The target was the MaoC-like domain-containing protein from Bhargavaea.

Target sequence: MTMQQLMIPVTVTSRQIEEYGHASGDLNPLHMDPEAAKKEGYRDQIVHGLLMMGICWSRITETLGQKPERLSAKFKDIVYPDEQLLLELEVSSDGEGTGSLTGPDGTVKVALEFGHKGGNP

Starting minibinder sequence: MTEAKRIFKHNVEKYREILKEYKENGSDPDSESNEMIFAQFGKIAQNYKDQGYTDEEIEEILLSKV

The two are predicted to dock like this:
Amino acid sequence: MTMQQLMIPVTVTSRQIEEYGHASGDLNPLHMDPEAAKKEGYRDQIVHGLLMMGICWSRITETLGQKPERLSAKFKDIVYPDEQLLLELEVSSDGEGTGSLTGPDGTVKVALEFGHKGGNP
Amino acid sequence: MTEAKRIFKHNVEKYREILKEYKENGSDPDSESNEMIFAQFGKIAQNYKDQGYTDEEIEEILLSKV
């Protein structure tokens, strides 16, 4: 089995959060208002889970050269704006793979599985 | 189209797939990310259903936001 490993730097900005909030209509104050998020115990506003998954999907699509037919995500930790994240991908020659989005300290934020026909996430 | 709108459109299309499989096969969402999509759009969709919109009309409304 031939596997390739790829490392893709990822950073999510407050502007991307703002743009996604308005595009999706998910204007939850935890995402849109740093002060509301701090009141709830977070150090800053937090990135939408679906924005984070979508960014990962976009990078995987670029890597594969086509959209994966399946993509699933498990959310392990909160992502904040301006964190220097690393998307680590392991991709087989047939386009099946896994991914791990990690923070600067190595904490896994998102675990991903993707592939094509007949596979499960 | 901005990246935010592309990502939202992708999520709406995924919601349509989840709904279709649920109606055809009775399958619940089988991943955390699918559960998140189903919950977020399900709440929005319920508000429209309360106003008398059909599922097809609701899907078109959601897609029109991209």

All structures and binding effects described here were computed, and none was measured.

## Trial 1: E32V

In this binder, E32V sharply reduced predicted binding. Glu32, in the binder's second helix, had rested against the target's strand residues Lys74 and Phe75 and hydrogen-bonded to the Phe75 backbone. The variant could not be placed reliably, perhaps because valine lacks that polar group. The starting design remained the template.

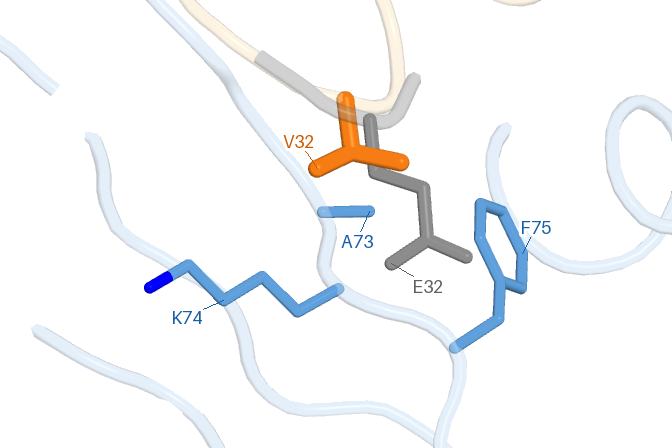
E32V laid onto the earlier pose near target Ala73, Lys74 and Phe75, with the old side chain gray, the new one orange and target residues blue. These views use one predicted model apiece and draw its polar contacts as dashes; the text goes by what most predictions agree on, which may be fewer bonds.

## Trial 2: H10W

Swapping in H10W left the binder with stronger predicted binding. His10, in its first helix, had packed only against target Trp57. Tryptophan also reached Met53, Gly54 and Leu71, and binder Lys14 gained a hydrogen bond to the Leu71 backbone. The larger ring probably covered this hydrophobic patch more fully. This variant became the template.

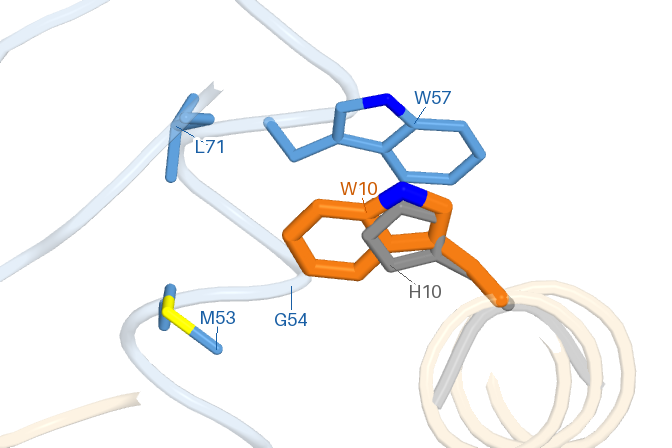
H10W beside target Met53, Gly54, Trp57 and Leu71.

## Trial 3: A4W

A4W fell far short of the template in the predictions. Binder Ala4 had sat against Glu19 and Tyr20 on a target helix, and with tryptophan there, no dependable binding arrangement emerged. The helices probably met too closely to admit a large ring.

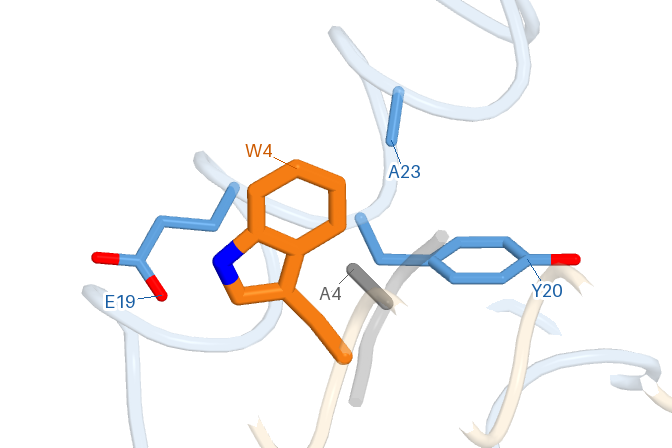
A4W near target Glu19, Tyr20 and Ala23.

## Trial 4: N11H + E32D + Q40S

Set against the template, N11H + E32D + Q40S was about equal in predicted binding. Binder Asn11 had hydrogen-bonded to target Tyr20, whereas histidine packed against Tyr20, Leu50 and Met53 and bonded to the Leu50 backbone. Binder Asp32 lost the packing on target Phe75 but kept the backbone hydrogen bond, while Ser40 gave up only marginal contacts. A shorter acid thus seemed tolerable at position 32. The template was kept.

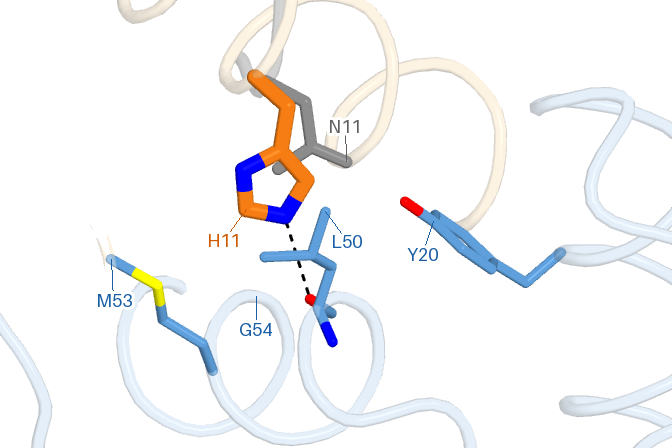
N11H among target Tyr20, Leu50, Met53 and Gly54.

## Trial 5: E3D + D30G + E32W

With E3D + D30G + E32W, predicted affinity was greatly lowered, and the binder's placement became uncertain. Its Glu3 had formed a hydrogen bond with target Gln16 and a salt bridge with Arg59, while Asp30 had only grazed Pro121. Removing the acid at position 32 may have sufficed, as with valine, but a shortened Glu3 or a more flexible loop could also have contributed.

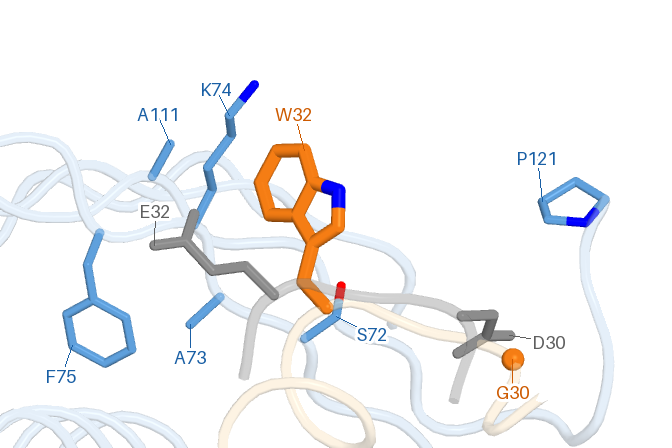
E32W and D30G near target Ser72 through Phe75, Ala111 and Pro121.

## Trial 6: A4L + K5R + I7R

The A4L + K5R + I7R variant was severely impaired in predicted binding, with no trustworthy model of the complex. Binder Ile7 had nestled against target Tyr20, Gly54 and Ile55, a poor setting for a charge, and leucine may have crowded Ala4's site. Binder Lys5 had been peripheral and seemed the least likely cause.

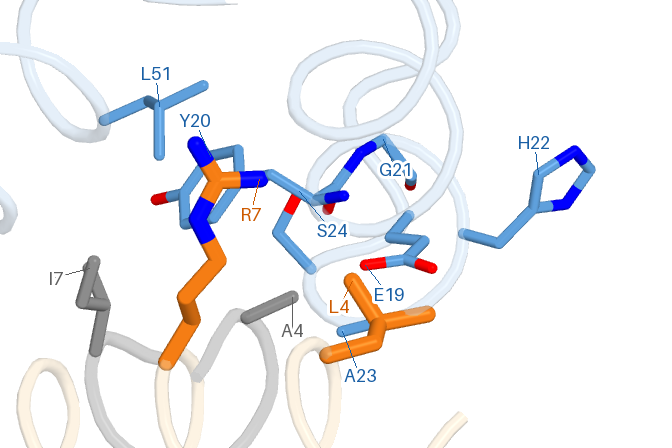
I7R and A4L laid onto the earlier pose near target Glu19 through Ser24 and Leu51.

## Trial 7: K5E + R6I + N11Q

K5E + R6I + N11Q boosted predicted binding. Binder Gln11 kept asparagine's hydrogen bond to target Tyr20, added packing on that residue and reached the Leu50 backbone. Binder Ile6 lay against target Trp57 as arginine had, and Glu5 stayed peripheral. Binder Ile7 also gained contact with Trp57, while Trp10 drew away from Gly54. Glutamine's extra reach was a plausible benefit, though it was not tested alone. All three mutations entered the template.

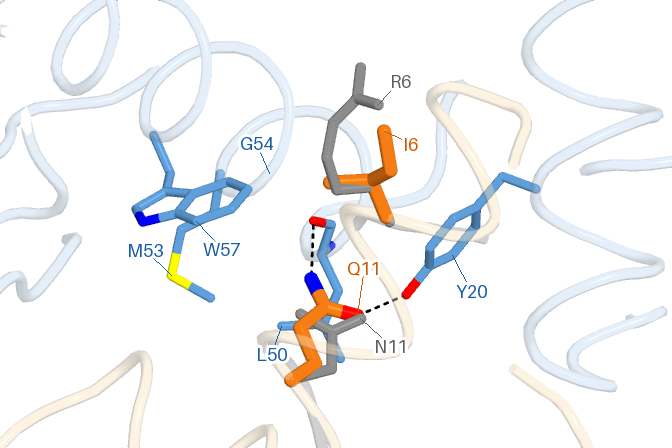
N11Q and R6I with target Tyr20, Leu50, Met53, Gly54 and Trp57.

## Trial 8: E5Q + S31P + K65M

Introducing E5Q + S31P + K65M gave a weaker predicted binder. None of these positions had more than brushed the target, but nearby contacts changed. Binder Glu32 traded its packing and backbone hydrogen bond at target Phe75 for a salt bridge with Lys74, and binder Lys14 lost its bond to Leu71. Proline may have distorted the approach to the target strand.

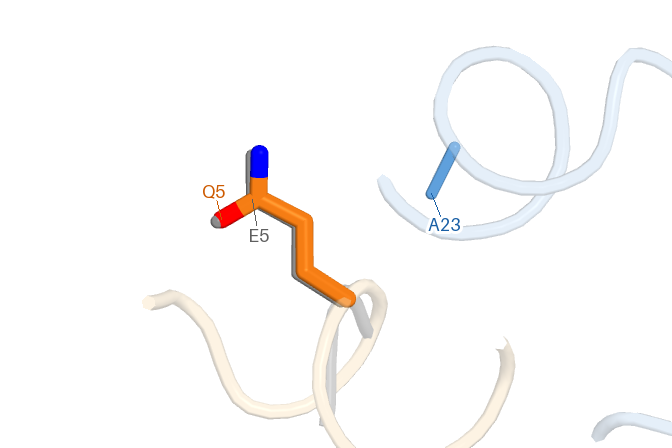
E5Q beside target Ala23.

## Trial 9: E5K + W10D + I18M

E5K + W10D + I18M badly underperformed the template in the predictions. Binder Asp10 formed a salt bridge with target Lys67 in place of tryptophan's packing on Met53, Trp57 and Leu71. Binder Ile6 and Ile7 also left Trp57. Positions 5 and 18 contributed little contact before or after, so the likeliest explanation was that an ion pair could not replace the hydrophobic cover.

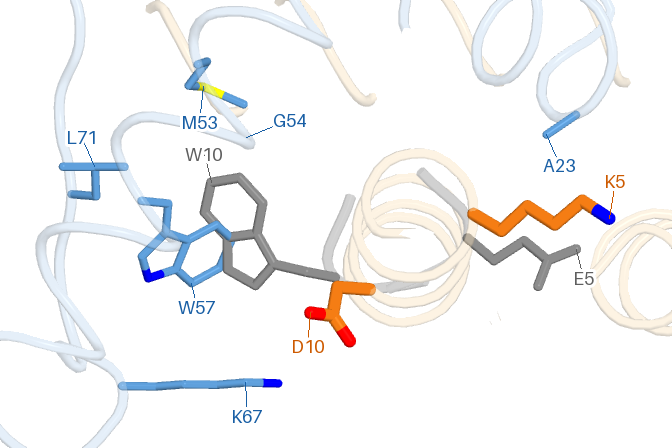
W10D and E5K with target Ala23, Met53, Gly54, Trp57, Lys67 and Leu71.

## Trial 10: I6E

Compared with the template, I6E was essentially indistinguishable in predicted binding. Binder Ile6 had packed against target Trp57, which glutamate only skimmed. That contact therefore appeared dispensable and was unlikely to explain the gain in trial 7. Ile6 stayed in the template.

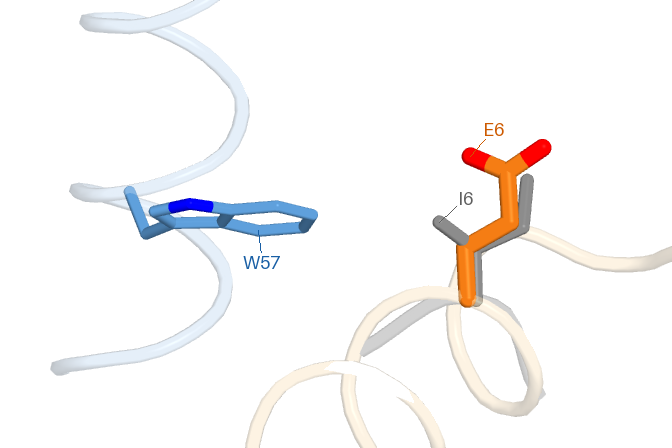
I6E beside target Trp57.

## Trial 11: E5D + W10Q + E32D

For E5D + W10Q + E32D, computed affinity dropped steeply. Binder Gln10 made only glancing contact with target Trp57 and Lys67, and Ile6 and Ile7 again came off Trp57. Binder Asp32 formed a salt bridge with target Lys74 but lost Phe75, while Asp5 remained peripheral. Since Asp32 had been tolerated in trial 4, losing tryptophan was the stronger suspect.

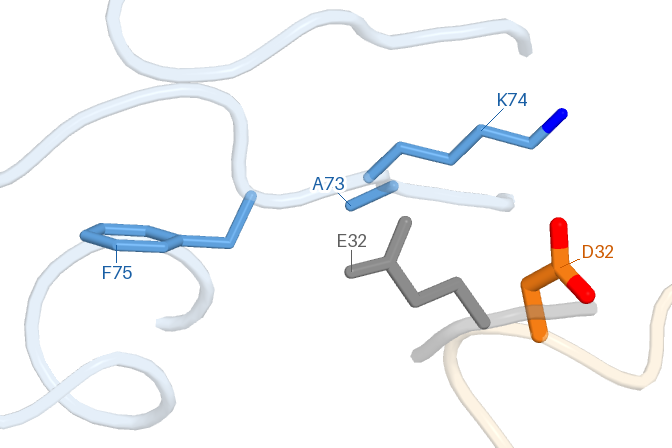
E32D near target Ala73, Lys74 and Phe75.

## Trial 12: I7V + W10R + M36F

Predicted binding was heavily impaired by I7V + W10R + M36F, and the binder shifted on the target. Its smaller Val7 kept target Tyr20 and Gly54 but lost Ile55 and Trp57, and Arg10 exchanged hydrophobic packing for a hydrogen bond to Ser58. Binder Phe36 added target Met53 to methionine's contacts with Leu50 and Phe75. That addition apparently could not offset the thinner packing of the first helix.

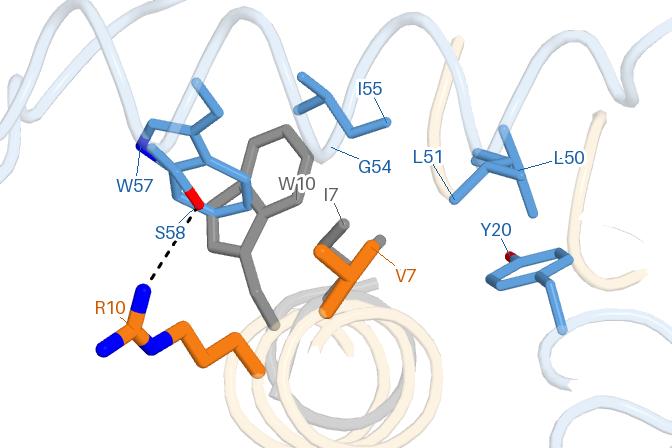
I7V and W10R with target Tyr20, Leu50, Leu51, Gly54, Ile55, Trp57 and Ser58.

## Trial 13: A4S + I7L + S31A

A4S + I7L + S31A reduced predicted binding. Binder Ser4 kept alanine's packing and added a hydrogen bond to the target's Gln16 backbone, while Ala31 gave up a faint contact with Ser72. Binder Leu7 lost target Tyr20, and Trp10 lost Met53. Isoleucine's branching may have suited the site better, although the mutations were not separated.

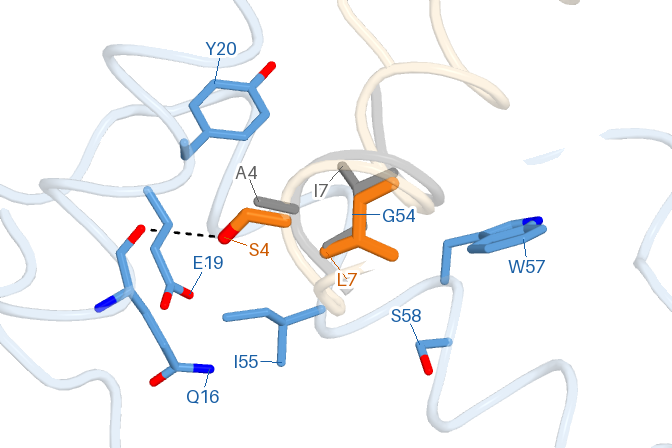
I7L and A4S with target Gln16, Glu19, Tyr20, Gly54, Ile55, Trp57 and Ser58.

## Trial 14: M36K + Q40L + K65M

Swapping in M36K + Q40L + K65M produced a stronger predicted binder. Its Gln40 had scarcely met target Asp26 and Leu50, whereas leucine packed against Leu50. Binder Lys36 retained methionine's contacts with Leu50 and Phe75, presumably through its hydrocarbon stem, and Trp10 regained Gly54. Binder Met65 had no persistent target contact. Better cover of Leu50 was a reasonable but unisolated explanation, and all three mutations joined the template.

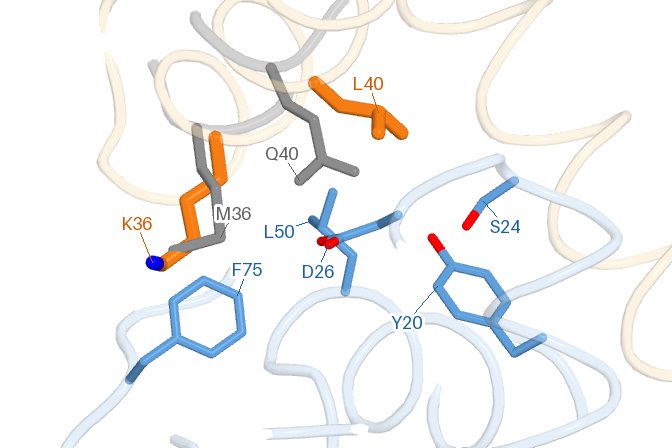
M36K and Q40L with target Tyr20, Ser24, Asp26, Leu50 and Phe75.

## Trial 15: K36W + I37L + K43S

K36W + I37L + K43S trailed the template by a wide margin in the predictions. Binder Trp36 added packing on target Met53 and a hydrogen bond to the Ala73 backbone, but Leu37 lost Met53, and Glu32 lost its Lys74 packing and Phase backbone bond to Phe75. Position 43 stayed clear of the target. The bulky ring may have displaced more useful contacts than it made.

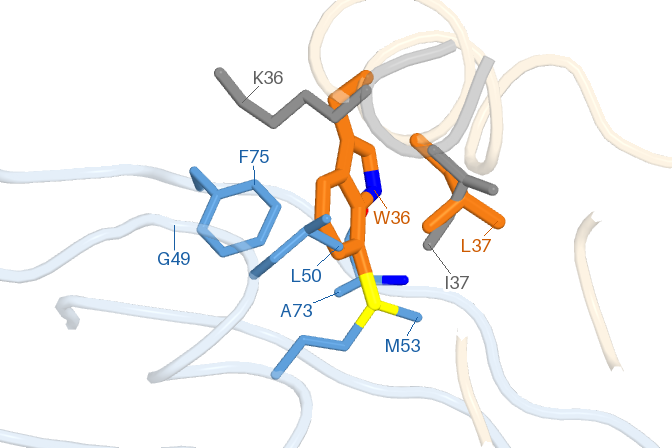
K36W and I37L with target Gly49, Leu50, Met53, Ala73 and Phe75.

## Trial 16: N34D + N47K + E59D

The N34D + N47K + E59D variant showed about the same predicted binding as the template. None of these binder positions, in the second and third helices, engaged the target consistently before or after, which probably explained their tolerance. The mutations were not carried forward.

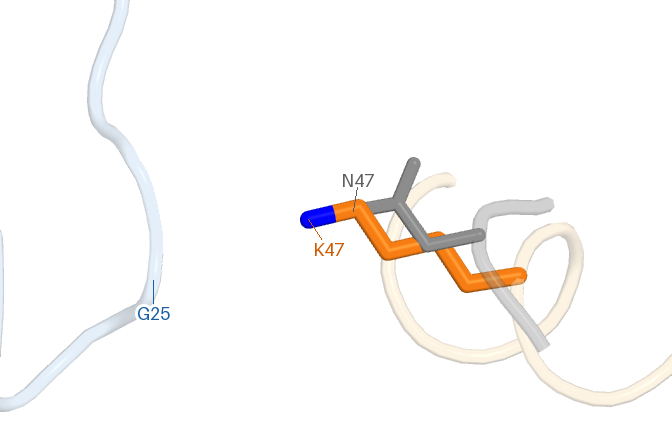
N47K near target Gly25.

## Trial 17: E5D + I7K + W10I

E5D + I7K + W10I lowered predicted affinity drastically, and no credible binding geometry was found. Binder Ile7 and Trp10 had together covered target Tyr20, Met53, Gly54, Ile55, Trp57 and Leu71. Adding a charge to that patch while removing its large ring probably mattered more than the peripheral change at position 5.

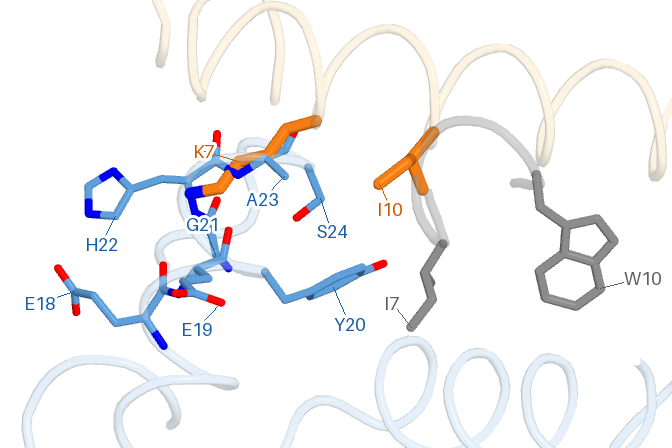
I7K and W10I laid onto the earlier pose near target Glu18 through Ser24.

## Trial 18: F8H + E32V + K36W

In predicted binding, F8H + E32V + K36W was much impaired. Binder His8 kept phenylalanine's packing on target Ala23 and Ser24 and added a hydrogen bond to the Ala23 backbone. However, Val32 lost its hold on the target strand, and Trp36 left Phe75 for Met53 and the Leu71 backbone. E32V had been damaging alone, so the effect of His8 remained unknown.

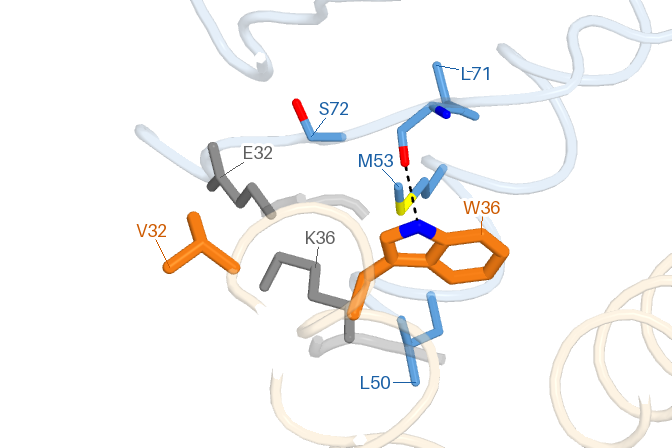
K36W and E32V, with the old binder laid onto the new pose, near target Leu50, Met53, Leu71 and Ser72.

## Trial 19: W10R

W10R reduced predicted binding. Binder Arg10 still lay against target Trp57 but lost Met53, Gly54 and Leu71. Binder Ile6 and Ile7 also left Trp57, and Glu3 lost a hydrogen bond to Ser58. This single mutation suggested that tryptophan both covered the patch and helped seat the first helix.

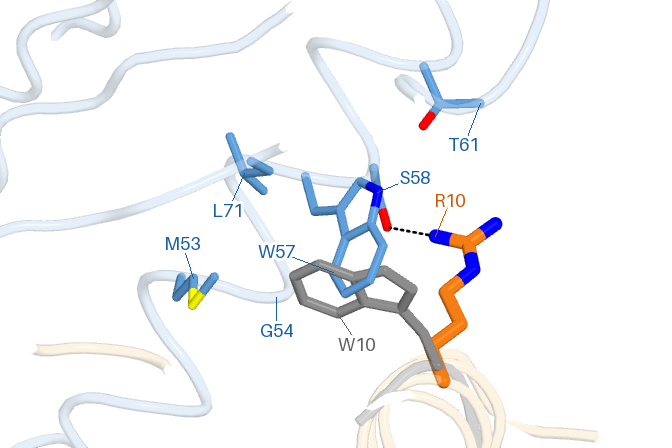
W10R with target Met53, Gly54, Trp57, Ser58, Thr61 and Leu71.

## The final design

The best design was the template from trial 14, carrying K5E + R6I + H10W + N11Q + M36K + Q40L + K65M. Its predicted binding was far better than the starting design's, and its interface was modelled with confidence.

Final sequence: MTEAEIIFKWQVEKYREILKEYKENGSDPDSESNEKIFALFGKIAQNYKDQGYTDEEIEEILLSMV

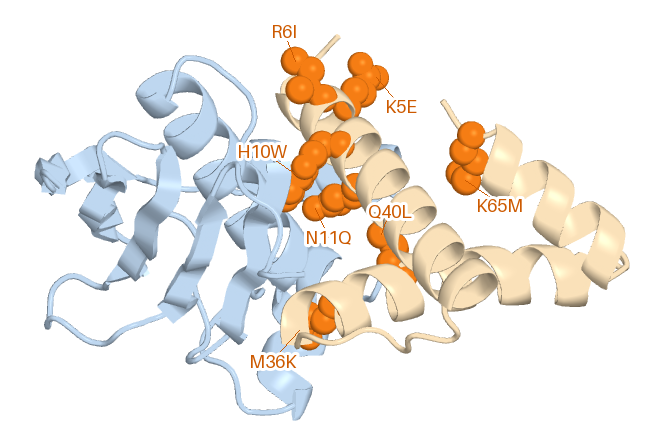
The final complex, with the target pale blue, the binder pale orange and side chains that differ from the start shown as orange spheres.

On the binder's first helix, the predictions favored tryptophan at position 10 and isoleucine at 7, covering the target's hydrophobic surface around Gly54 and Trp57. They also favored a small residue at 4, against target Glu19 and Tyr20. The best design used Gln11 to hydrogen-bond with target Tyr20 and the Leu50 backbone, Phe8 to cover Ala23 and Ser24, and Glu3 to pair with Arg59.

On the second helix, they favored an acid at 32 able to bond to the target's Phe75 backbone, beside binder Ser33, which bonded to target Ala73 but was never varied. A flexible chain at 36, isoleucine at 37 and leucine at 40 covered target Leu50, though these preferences rested on combined mutations.

The predictions argued against bulk at binder position 4, hydrophobic replacements at 32 and giving up Trp10. Less directly, they disfavored charge at 7, proline at 31 and tryptophan at 36. Positions 6, 34, 47 and 59 appeared the most forgiving.